Designing a Minibinder Against a Barstar Family Protein

One aromatic ring stands out in the site studied here: a tyrosine on a strand, surrounded mostly by aliphatic side chains. The target is a barstar family protein from Bacteroidota, and the binder is an 81-residue minibinder. The structures and the verdicts below all come from computation; nobody measured binding.

Target sequence: MVKKITLDLKNQTIEDFHKEIKQKLGFPDFYGANVNALIDCMSSMRFPEERMSNITLDKDEILIIECKGLSQSNIVVLNNFLISIEHVNQRELKRGNSPSIYLCIV
Starting binder sequence: SEEEELKKEFEEVIEEMKEEAEKMIKIFKGKIVIDVSPLVKVIHIFEKHNLDPTDDELKKALVSPILLLEVLQKELEEEIQ

Predicted structure:
């Protein structure tokens, strides 16, 4: 059971990155466009009552993020993106669940 | 030396990534699907050694393994043709 989105990360500014991921995952209008906000919104996908993403994941369901241009991404964006996903997955592991987010190289 | 230890730690991360990518290629039918944890270990290695790398150093350490995976993905696509 897999859900999937595609991000184009080539040469994005930090602002561009937050706009794209907010749109693709359906974060709320009050989204703060920072790493802590990104972690909270992505973590909410397995907790649909939090209503901070239009993507919801069942307990055993994962999100695959297809990444175009990952090696050509802004280094600050790349760092923040990777760290955010790790924090989300670590929250799931601490709860006794499986990781929720993986990347696909395209 | 400390430099040799860092090199070994980065090489271990790269090998871990290769092994996981090979497993995922089978599961996801020729797609390289990755867990970000090995890549984040690169950042943690700098922190562990109390290093504050420049953007260029972090870029080399993070981007090189990603480029390797991108090359492998292209090679897989060519073999399927």
């Amino acid at each position: 059971m897999v859900k999937k989105i595609t991000l184009d990360l080539k040469n994005q500014t930090i602002e561009d990155f937050h706009k794209e991921i907010k749109q693709k995952l359906g974060f709320p209008d009050f989204y703060g466009a920072n790493v802590n906000a990104l972690i909270d919104c992505m973590s909410s996908m397995r907790f649909p009552e939090e209503r901070m993403s239009n993507i919801t994941l069942d307990k055993d369901e994962i999100l695959i993020i297809e990444c175009k241009g990952l090696s050509q991404s802004n280094i600050v964006v790349l760092n923040n993106f990777l760290i955010s996903i790790e924090h989300v997955n670590q929250r799931e592991l601490k709860r006794g669940n499986s990781p929720s987010i993986y990347l696909c190289i395209v | 030396s400390e430099e040799e230890e860092l090199k070994k730690e980065f090489e271990e991360v790269i090998e871990e990534m290769k092994e996981e990518a090979e497993k995922m290629i089978k599961i996801f039918k020729g797609k390289i699907v990755i867990d970000v944890s090995p890549l984040v270990k690169v950042i943690h290695i700098f922190e562990k050694h109390n290093l504050d790398p420049t953007d260029d150093e972090l870029k080399k350490a993070l981007v090189s393994p990603i480029l390797l995976l991108e090359v492998l993905q292209k090679e897989l696509e060519e073999e399927i043709q």

The tyrosine is the target's Tyr102. It shares its strand with Leu103, Cys104 and Ile105, beside a loop holding Gly69, Leu70 and Ser71 and a helix running from Ile75 to Glu86. In the starting model, the binder met this surface with three helices and a loop. In that loop, the backbones of binder residues Ile32 and Ile34 hydrogen bonded with those of the target's Ile105 and Leu103. Helix 1 supplied Phe28, helix 2 a row of aliphatic side chains, and helix 3 Glu70, which hydrogen bonded to the target's Ser71. This starting design was the first incumbent.

1. The first design carried two mutations in the binder, valine in place of Ile43 and glutamine in place of Glu70. Ile43, on helix 2, packed against the target's Ile83. Glu70, on helix 3, hydrogen bonded to both the side chain and the backbone of Ser71 and lay against Ile105. The design was far less likely to bind, by the model, and the incumbent stayed. Gln70 kept one hydrogen bond to Ser71 and gained another to the backbone of Val106, while Val43 still reached Ile83. The binder's Ile32, however, lost its backbone bond with Ile105, which may explain part of the fall.

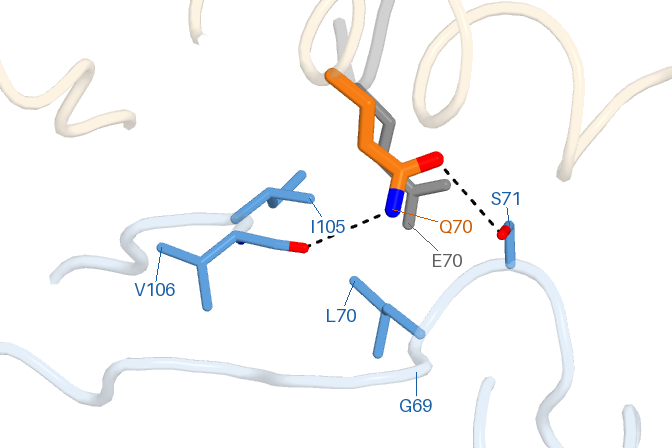
Glutamine (orange) in place of the binder's Glu70 (gray), near the target's Gly69, Leu70, Ser71, Ile105 and Val106 (blue). In every panel, a dashed line is a polar contact in that particular model; some don't hold up in repeat predictions, and the text doesn't count them.

2. The next design placed methionine at two binder positions, in place of His44 and of Gln73. His44, on helix 2, had only a marginal contact with the target's Glu86; Gln73, near the end of helix 3, lay against Ile105. By the score, the design was far inferior to the incumbent, which was retained. The model gave no reliable placement for this variant, so its contacts cannot explain the result.

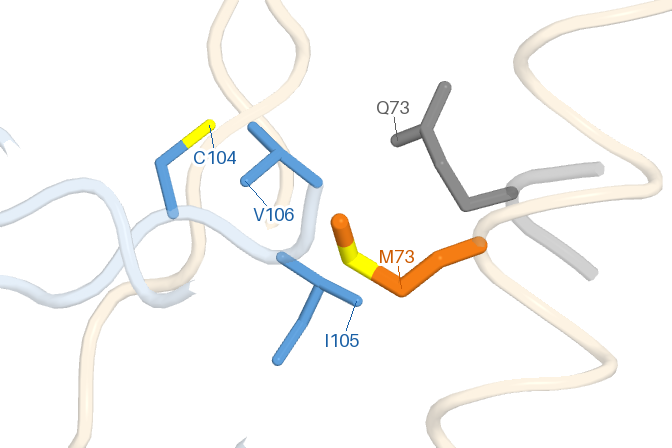
Methionine in place of the binder's Gln73, with the target's Cys104, Ile105 and Val106.

3. Three binder mutations came together here: asparagine in place of Phe28, alanine in place of Leu39 and glutamine in place of Glu70. Phe28 packed against the target's Ile64, Leu39 against Leu82, and Glu70 bonded to Ser71 as before. The incumbent survived, since this design was far less likely to bind, by the model. No trustworthy pose emerged. A plausible inference is that two greasy contacts were weakened at once, one by a polar side chain and one by a much smaller one.

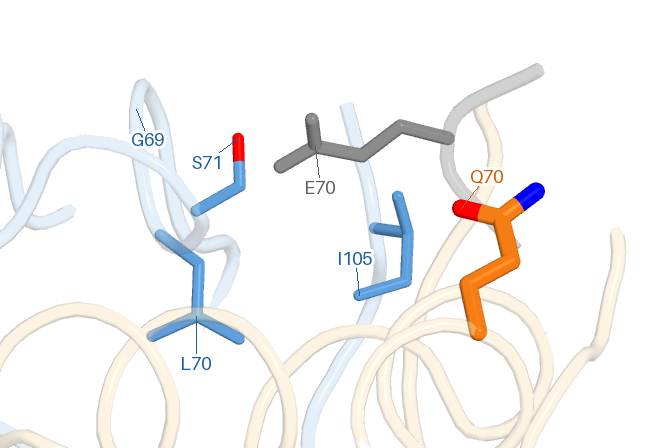
Glutamine in place of the binder's Glu70, with the target's Gly69, Leu70, Ser71 and Ile105.

4. Another triple mutant had threonine in place of the binder's Val33, glutamate in place of Lys59 and aspartate in place of Glu70. Val33, in the loop, touched the target's Ile64, Tyr102 and Cys104; Lys59, on helix 3, lay along Ile75; Glu70 held Ser71. The score put this design far below the incumbent, which was kept. Its pose was too uncertain to read. Aspartate keeps glutamate's charge but is shorter, so it may have reached Ser71 less well, though the three effects cannot be separated.

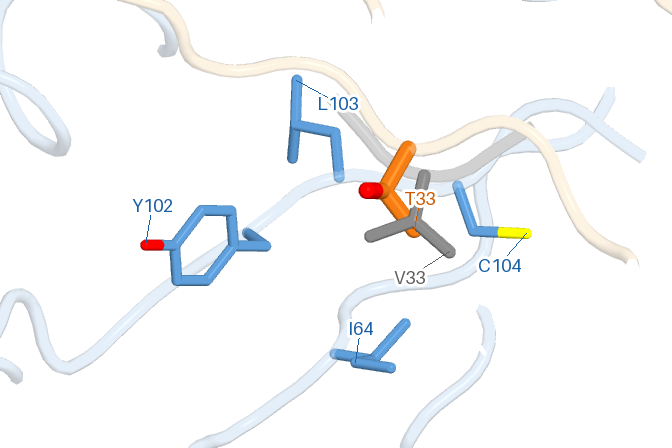
Threonine in place of the binder's Val33, with the target's Ile64, Tyr102, Leu103 and Cys104.

5. This design had arginine in place of the binder's Lys31, glutamate in place of Lys59 and asparagine in place of Leu67. Lys31 packed on the target's Cys104, Lys59 on Ile75 and Leu67 on Ser71. It was far inferior by the score, and the incumbent remained. Yet Arg31 still covered Cys104, Glu59 still lay against Ile75, and Asn67 now hydrogen bonded to Ser71. The listed contacts therefore do not account for so large a drop.

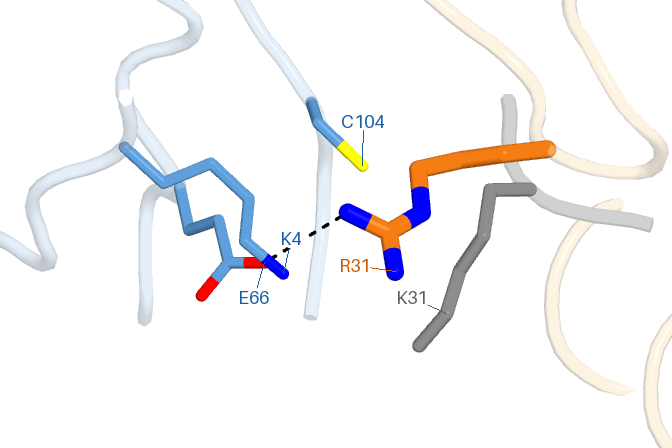
Arginine in place of the binder's Lys31, with the target's Lys4, Glu66 and Cys104.

6. Larger side chains entered the loop in the following design: methionine in place of the binder's Val33 and tryptophan in place of Asp35, joined by leucine in place of Glu70 on helix 3. Val33 touched the target's Ile64, Tyr102 and Cys104, Asp35 lay against Tyr102, and Glu70 bonded to Ser71. By the model, this combination was far less likely to bind, so the incumbent stood. Its pose was unreliable. Leucine cannot make the side-chain hydrogen bonds that glutamate made to Ser71, which is one likely cost among the three changes.

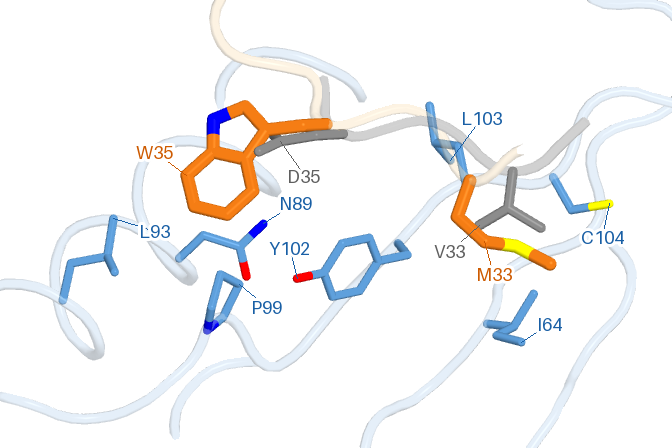
Methionine in place of the binder's Val33 and tryptophan in place of Asp35, with the target's Ile64, Asn89, Leu93, Pro99, Tyr102, Leu103 and Cys104.

7. Here the binder took methionine in place of Phe28, valine in place of Ile43 and tyrosine in place of Leu69. Phe28 packed on the target's Ile64 and Ile43 on Ile83, while Leu69 only grazed Ile105. The design was inferior by the score, though not drastically, and the incumbent was kept. Met28 reached Val2 as well as Ile64, Val43 touched Asn79 and Ile83, and Tyr69 packed on Ile105. Against these gains, the binder's Ile32 lost its backbone bond with Ile105 and Val33 left Cys104; the weakened loop contact may have outweighed them.

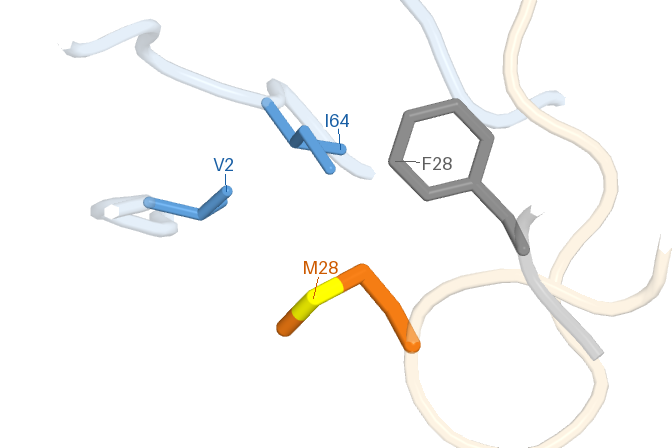
Methionine in place of the binder's Phe28, with the target's Val2 and Ile64.

8. The mutations in this design were threonine in place of the binder's Ser37, phenylalanine in place of Leu62 and arginine in place of Glu70. Ser37 had slight contact with the target's Glu86, Leu62 packed on Leu78, and Glu70 bonded to Ser71. The model judged the design far less likely to bind, leaving the incumbent in place. Thr37 behaved like serine, Phe62 found no lasting contact, and Arg70 lay on Ile105 without bonding to Ser71. Phenylalanine's bulk may have fitted poorly where leucine had packed, but the arginine changed too.

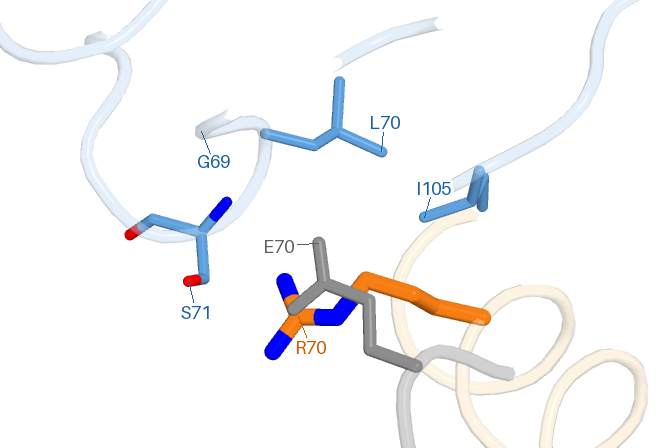
Arginine in place of the binder's Glu70, with the target's Gly69, Leu70, Ser71 and Ile105.

9. Three aliphatic positions of the binder changed next, with arginine in place of Ile34, leucine in place of Val36 and threonine in place of Ile43. Ile34 packed on the target's Leu103 and paired with its backbone; Val36 touched Leu82, Ile85, Glu86 and Leu103; Ile43 met Ile83. The result was far inferior by the score, and the incumbent held. No dependable pose was available, but arginine's charge is an unlikely match for the greasy surface that isoleucine covered.

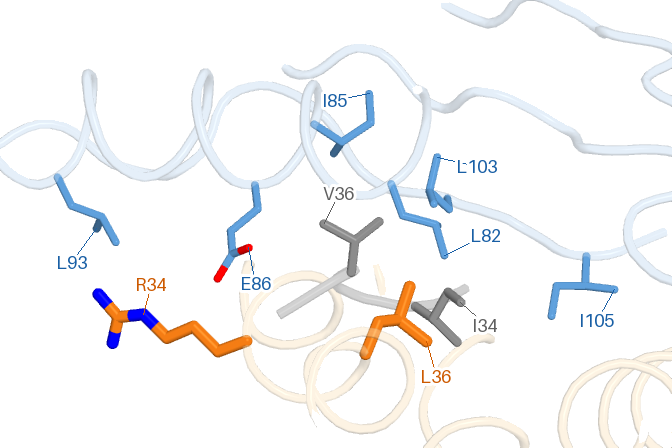
Leucine in place of the binder's Val36 and arginine in place of Ile34, with the target's Leu82, Ile85, Glu86, Leu93, Leu103 and Ile105.

10. Two acidic residues of the binder became basic in this design: arginine replaced both Asp35, which lay against the target's Tyr102, and Glu70, which bonded to Ser71. It was more likely to bind than the incumbent, by the model, and became the new incumbent, so both arginines were carried forward. Arg35 still packed on Tyr102, and Arg70 hydrogen bonded to the backbone of Val106. The binder's Lys59 gained a bond to the backbone of Ser71, although Ile66 lost its packing on Leu70, Ser71 and Leu78. Arginine's long, positively charged side chain can suit an aromatic ring, a possible reason for the gain, but the pair was not separated.

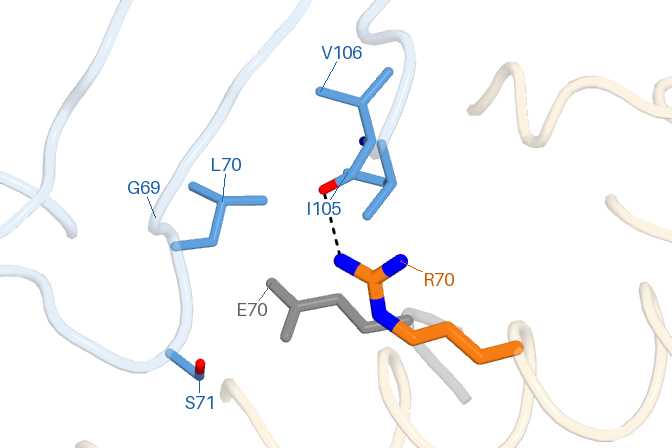
Arginine in place of the binder's Glu70, with the target's Gly69, Leu70, Ser71, Ile105 and Val106.

11. From this incumbent, the next design put serine in place of the binder's Lys59 and glutamate in place of Arg70. Lys59 hydrogen bonded to the backbones of the target's Ser71 and Ser73 and packed on Ser71 and Ile75; Arg70 bonded to the backbone of Val106. The score barely separated the two designs, so the incumbent was retained. Ser59 still touched Ile75, and Glu70 bonded to the side chain of Ser71 and to the backbones of Leu70 and Ser71. The bonds glutamate gained may have offset those lysine and arginine lost.

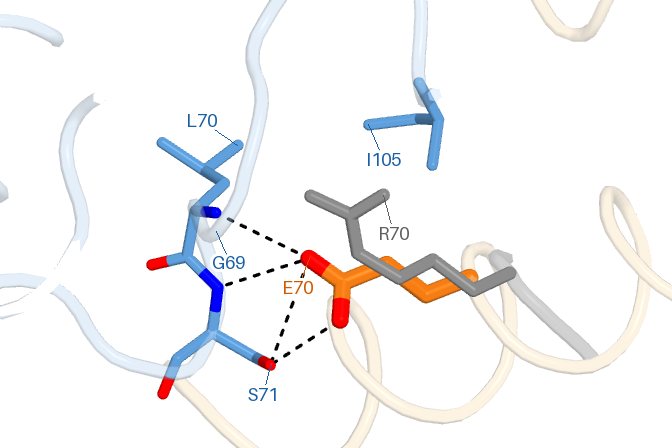
Glutamate in place of the binder's Arg70, with the target's Gly69, Leu70, Ser71 and Ile105.

12. This design combined methionine in place of the binder's Phe28, serine in place of Val33 and glutamine in place of Arg70. Phe28 packed on the target's Ile64, Val33 on Tyr102 and Cys104, and Arg70 bonded to the backbone of Val106. By the model it was far less likely to bind, and the incumbent stayed. Met28 kept Ile64 and Gln70 lay on Ile105, but Ser33 made only faint contacts, and Ile32 lost both its packing on Ile105 and its backbone bond there. Small, polar serine probably covered the greasy strand less well than valine.

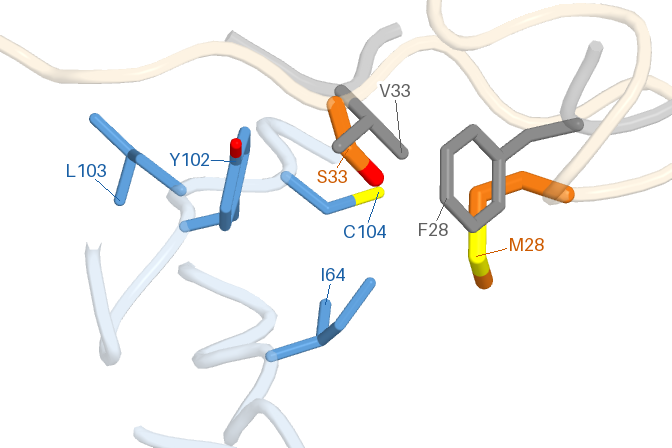
Serine in place of the binder's Val33 and methionine in place of Phe28, with the target's Ile64, Tyr102, Leu103 and Cys104.

13. Here arginine stood in place of the binder's His44, and asparagine in place of both Asp55 and Leu67. In the incumbent, only Asp55 among these had a steady contact, with the target's Ile75. The design was inferior by the score and was set aside. Arg44 remained without a partner and Asn55 lost Ile75, while Asn67 hydrogen bonded to Ser71. Elsewhere, Ile32 of the binder lost its packing and backbone bond at Ile105, a likelier source of the decline than the one new bond could repair.

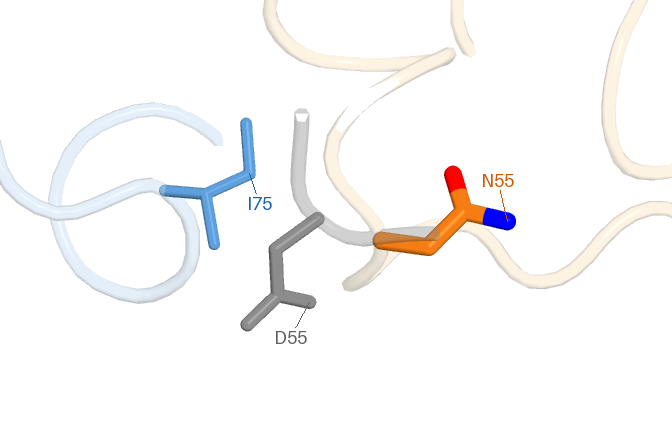
Asparagine in place of the binder's Asp55, with the target's Ile75.

14. Two mutations were tried together, phenylalanine in place of the binder's Ile32 and glutamine in place of Ile43. Ile32 packed on the target's Ile105 and shared a backbone bond with it; Ile43 packed on Ile83. The model rated the design far less likely to bind, and the incumbent remained. It offered no firm pose. Glutamine's polarity suits Ile83 poorly, and phenylalanine may have been too bulky for the loop, but neither effect was isolated.

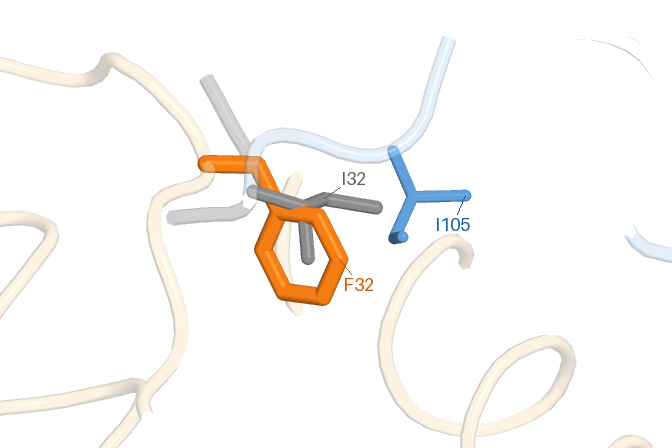
Phenylalanine in place of the binder's Ile32, with the target's Ile105.

15. The following design had leucine in place of the binder's Ile34 and arginine in place of both Val40 and Leu58. Ile34 paired with the backbone of the target's Leu103 and packed on Ile105, Val40 touched Leu82 and Glu86, and Leu58 met Ile75. It was far inferior by the score, so the incumbent was kept. With no credible pose, the cause stays open. Arg40 could in principle have paired with Glu86, but two new charges among aliphatic contacts probably cost more.

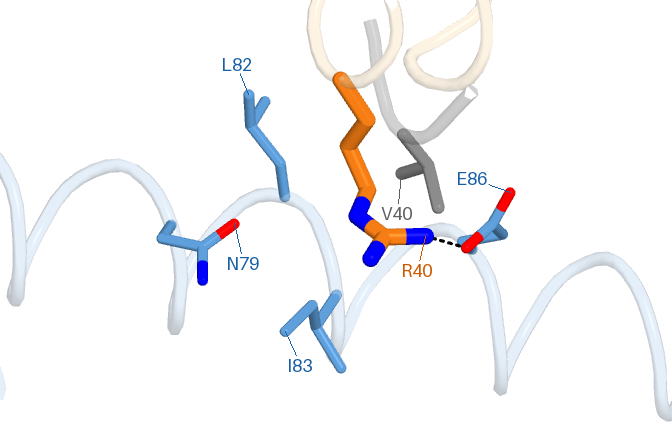
Arginine in place of the binder's Val40, with the target's Asn79, Leu82, Ile83 and Glu86.

16. Three valines of the binder were replaced at once, Val33 by phenylalanine, Val40 by glycine and Val63 by serine. Val33 packed on the target's Tyr102 and Cys104, Val40 on Leu82 and Glu86, and Val63 on Ser71. This design, too, was far less likely to bind, by the model, and the incumbent stood. Its pose was unclear. Glycine has no side chain to cover Leu82, and it tends to loosen a helix, so that mutation may well have contributed.

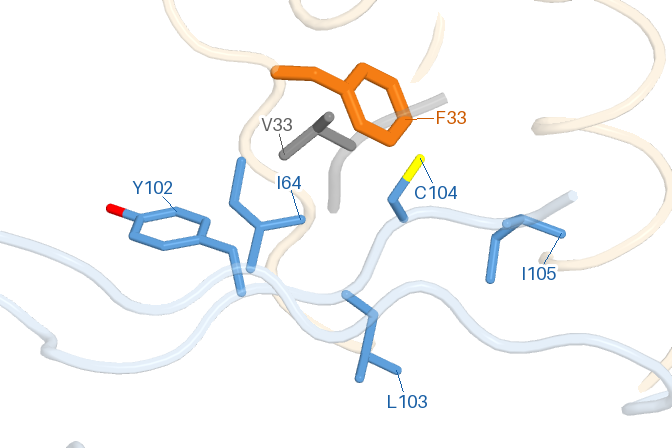
Phenylalanine in place of the binder's Val33, with the target's Ile64, Tyr102, Leu103, Cys104 and Ile105.

17. Glutamate now took the place of both Lys59 and Arg70 in the binder. Lys59 bonded to the backbones of the target's Ser71 and Ser73, and Arg70 to that of Val106. The design was inferior by the score, and the incumbent was retained. Glu70 made the same bonds to Leu70 and Ser71 as in design 11, and Glu59 still lay on Ile75. The two designs differed only at position 59, where serine fared better than glutamate; a negative charge with no partner there is the likely cost.

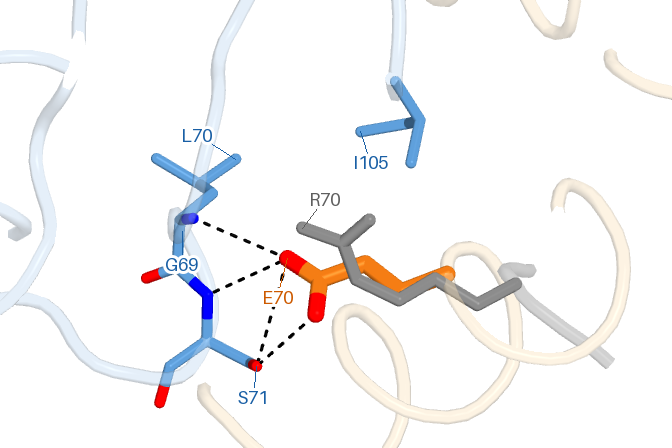
Glutamate in place of the binder's Arg70, with the target's Gly69, Leu70, Ser71 and Ile105.

18. The next design had valine in place of the binder's Ile32, serine in place of Lys59 and glutamate in place of Arg70. Ile32 packed on the target's Ile105 and paired with its backbone, Lys59 bonded to the backbones of Ser71 and Ser73, and Arg70 to that of Val106. It was superior to the incumbent by the score and replaced it, with all three mutations carried forward. Val32 kept both contacts with Ile105, Ser59 kept Ile75, and Glu70 again bonded to Ser71 and to the backbone of Leu70. Only Val32 distinguished it from design 11, so valine accounts for the difference between those two. Its smaller side chain may sit more easily there, although the contacts do not show why.

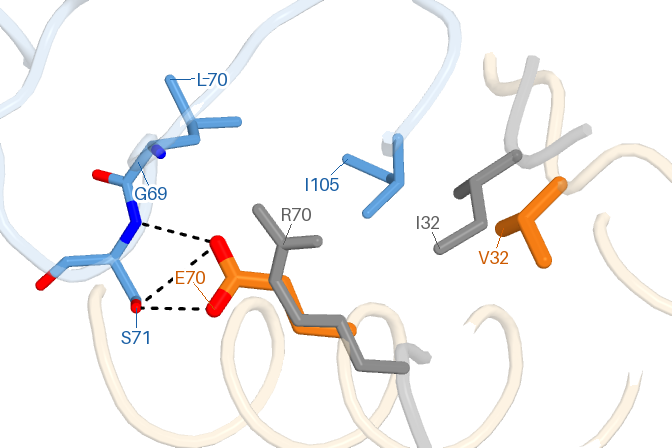
Glutamate in place of the binder's Arg70 and valine in place of Ile32, with the target's Gly69, Leu70, Ser71 and Ile105.

Design 18 was the best of the series, and by the model far more likely to bind than the starting design. It differed from the start at three positions, with Val32, Arg35 and Ser59; position 70 had returned to glutamate.

Final binder sequence: SEEEELKKEFEEVIEEMKEEAEKMIKIFKGKVVIRVSPLVKVIHIFEKHNLDPTDDELSKALVSPILLLEVLQKELEEEIQ

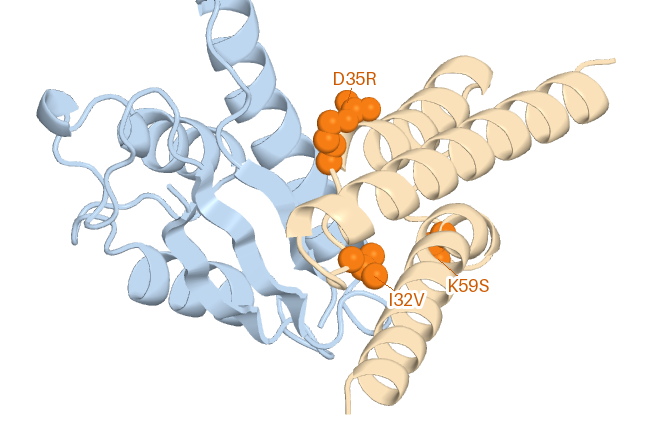
The whole final complex, with the target in pale blue, the binder in pale orange and the side chains that differ from the start as orange spheres.

What this target wants from a binder, as far as the predictions go, is first a loop that pairs with its strand. The predictions favored keeping the backbone bonds from binder positions 32 and 34 to the target's Ile105 and Leu103; every design modelled without the bond at 32 scored worse. Valine was the best choice found at 32, and isoleucine the best at 34. At 33, valine outlasted threonine, methionine, serine and phenylalanine, though each came with other mutations. At 35, arginine against Tyr102 was present in both improved designs, but was never tested alone.

The helices called for greasy side chains of the right size. The predictions favored phenylalanine at 28 facing Ile64, and valine at 36, leucine at 39, valine at 40 and isoleucine at 43 along the target's helix from Leu82 to Glu86 and nearby Asn79. Polar, charged or much smaller replacements there always accompanied a lower score, as did the milder swaps to methionine at 28, leucine at 36 and valine at 43, always in company. Leucine at 62 and valine at 63 likewise outlasted their single alternatives.

Around Ser71, a hydrogen-bonding side chain at 70 was favored. Glutamate served best in the final setting, arginine worked alongside Arg35, and glutamine, aspartate and leucine appeared only in designs that fell far behind. At 59, small, neutral serine was favored over glutamate beside Ile75. The mutations to avoid, on this evidence, are charge or bulk pushed into the aliphatic contacts and any change that disturbs the loop's pairing with the strand.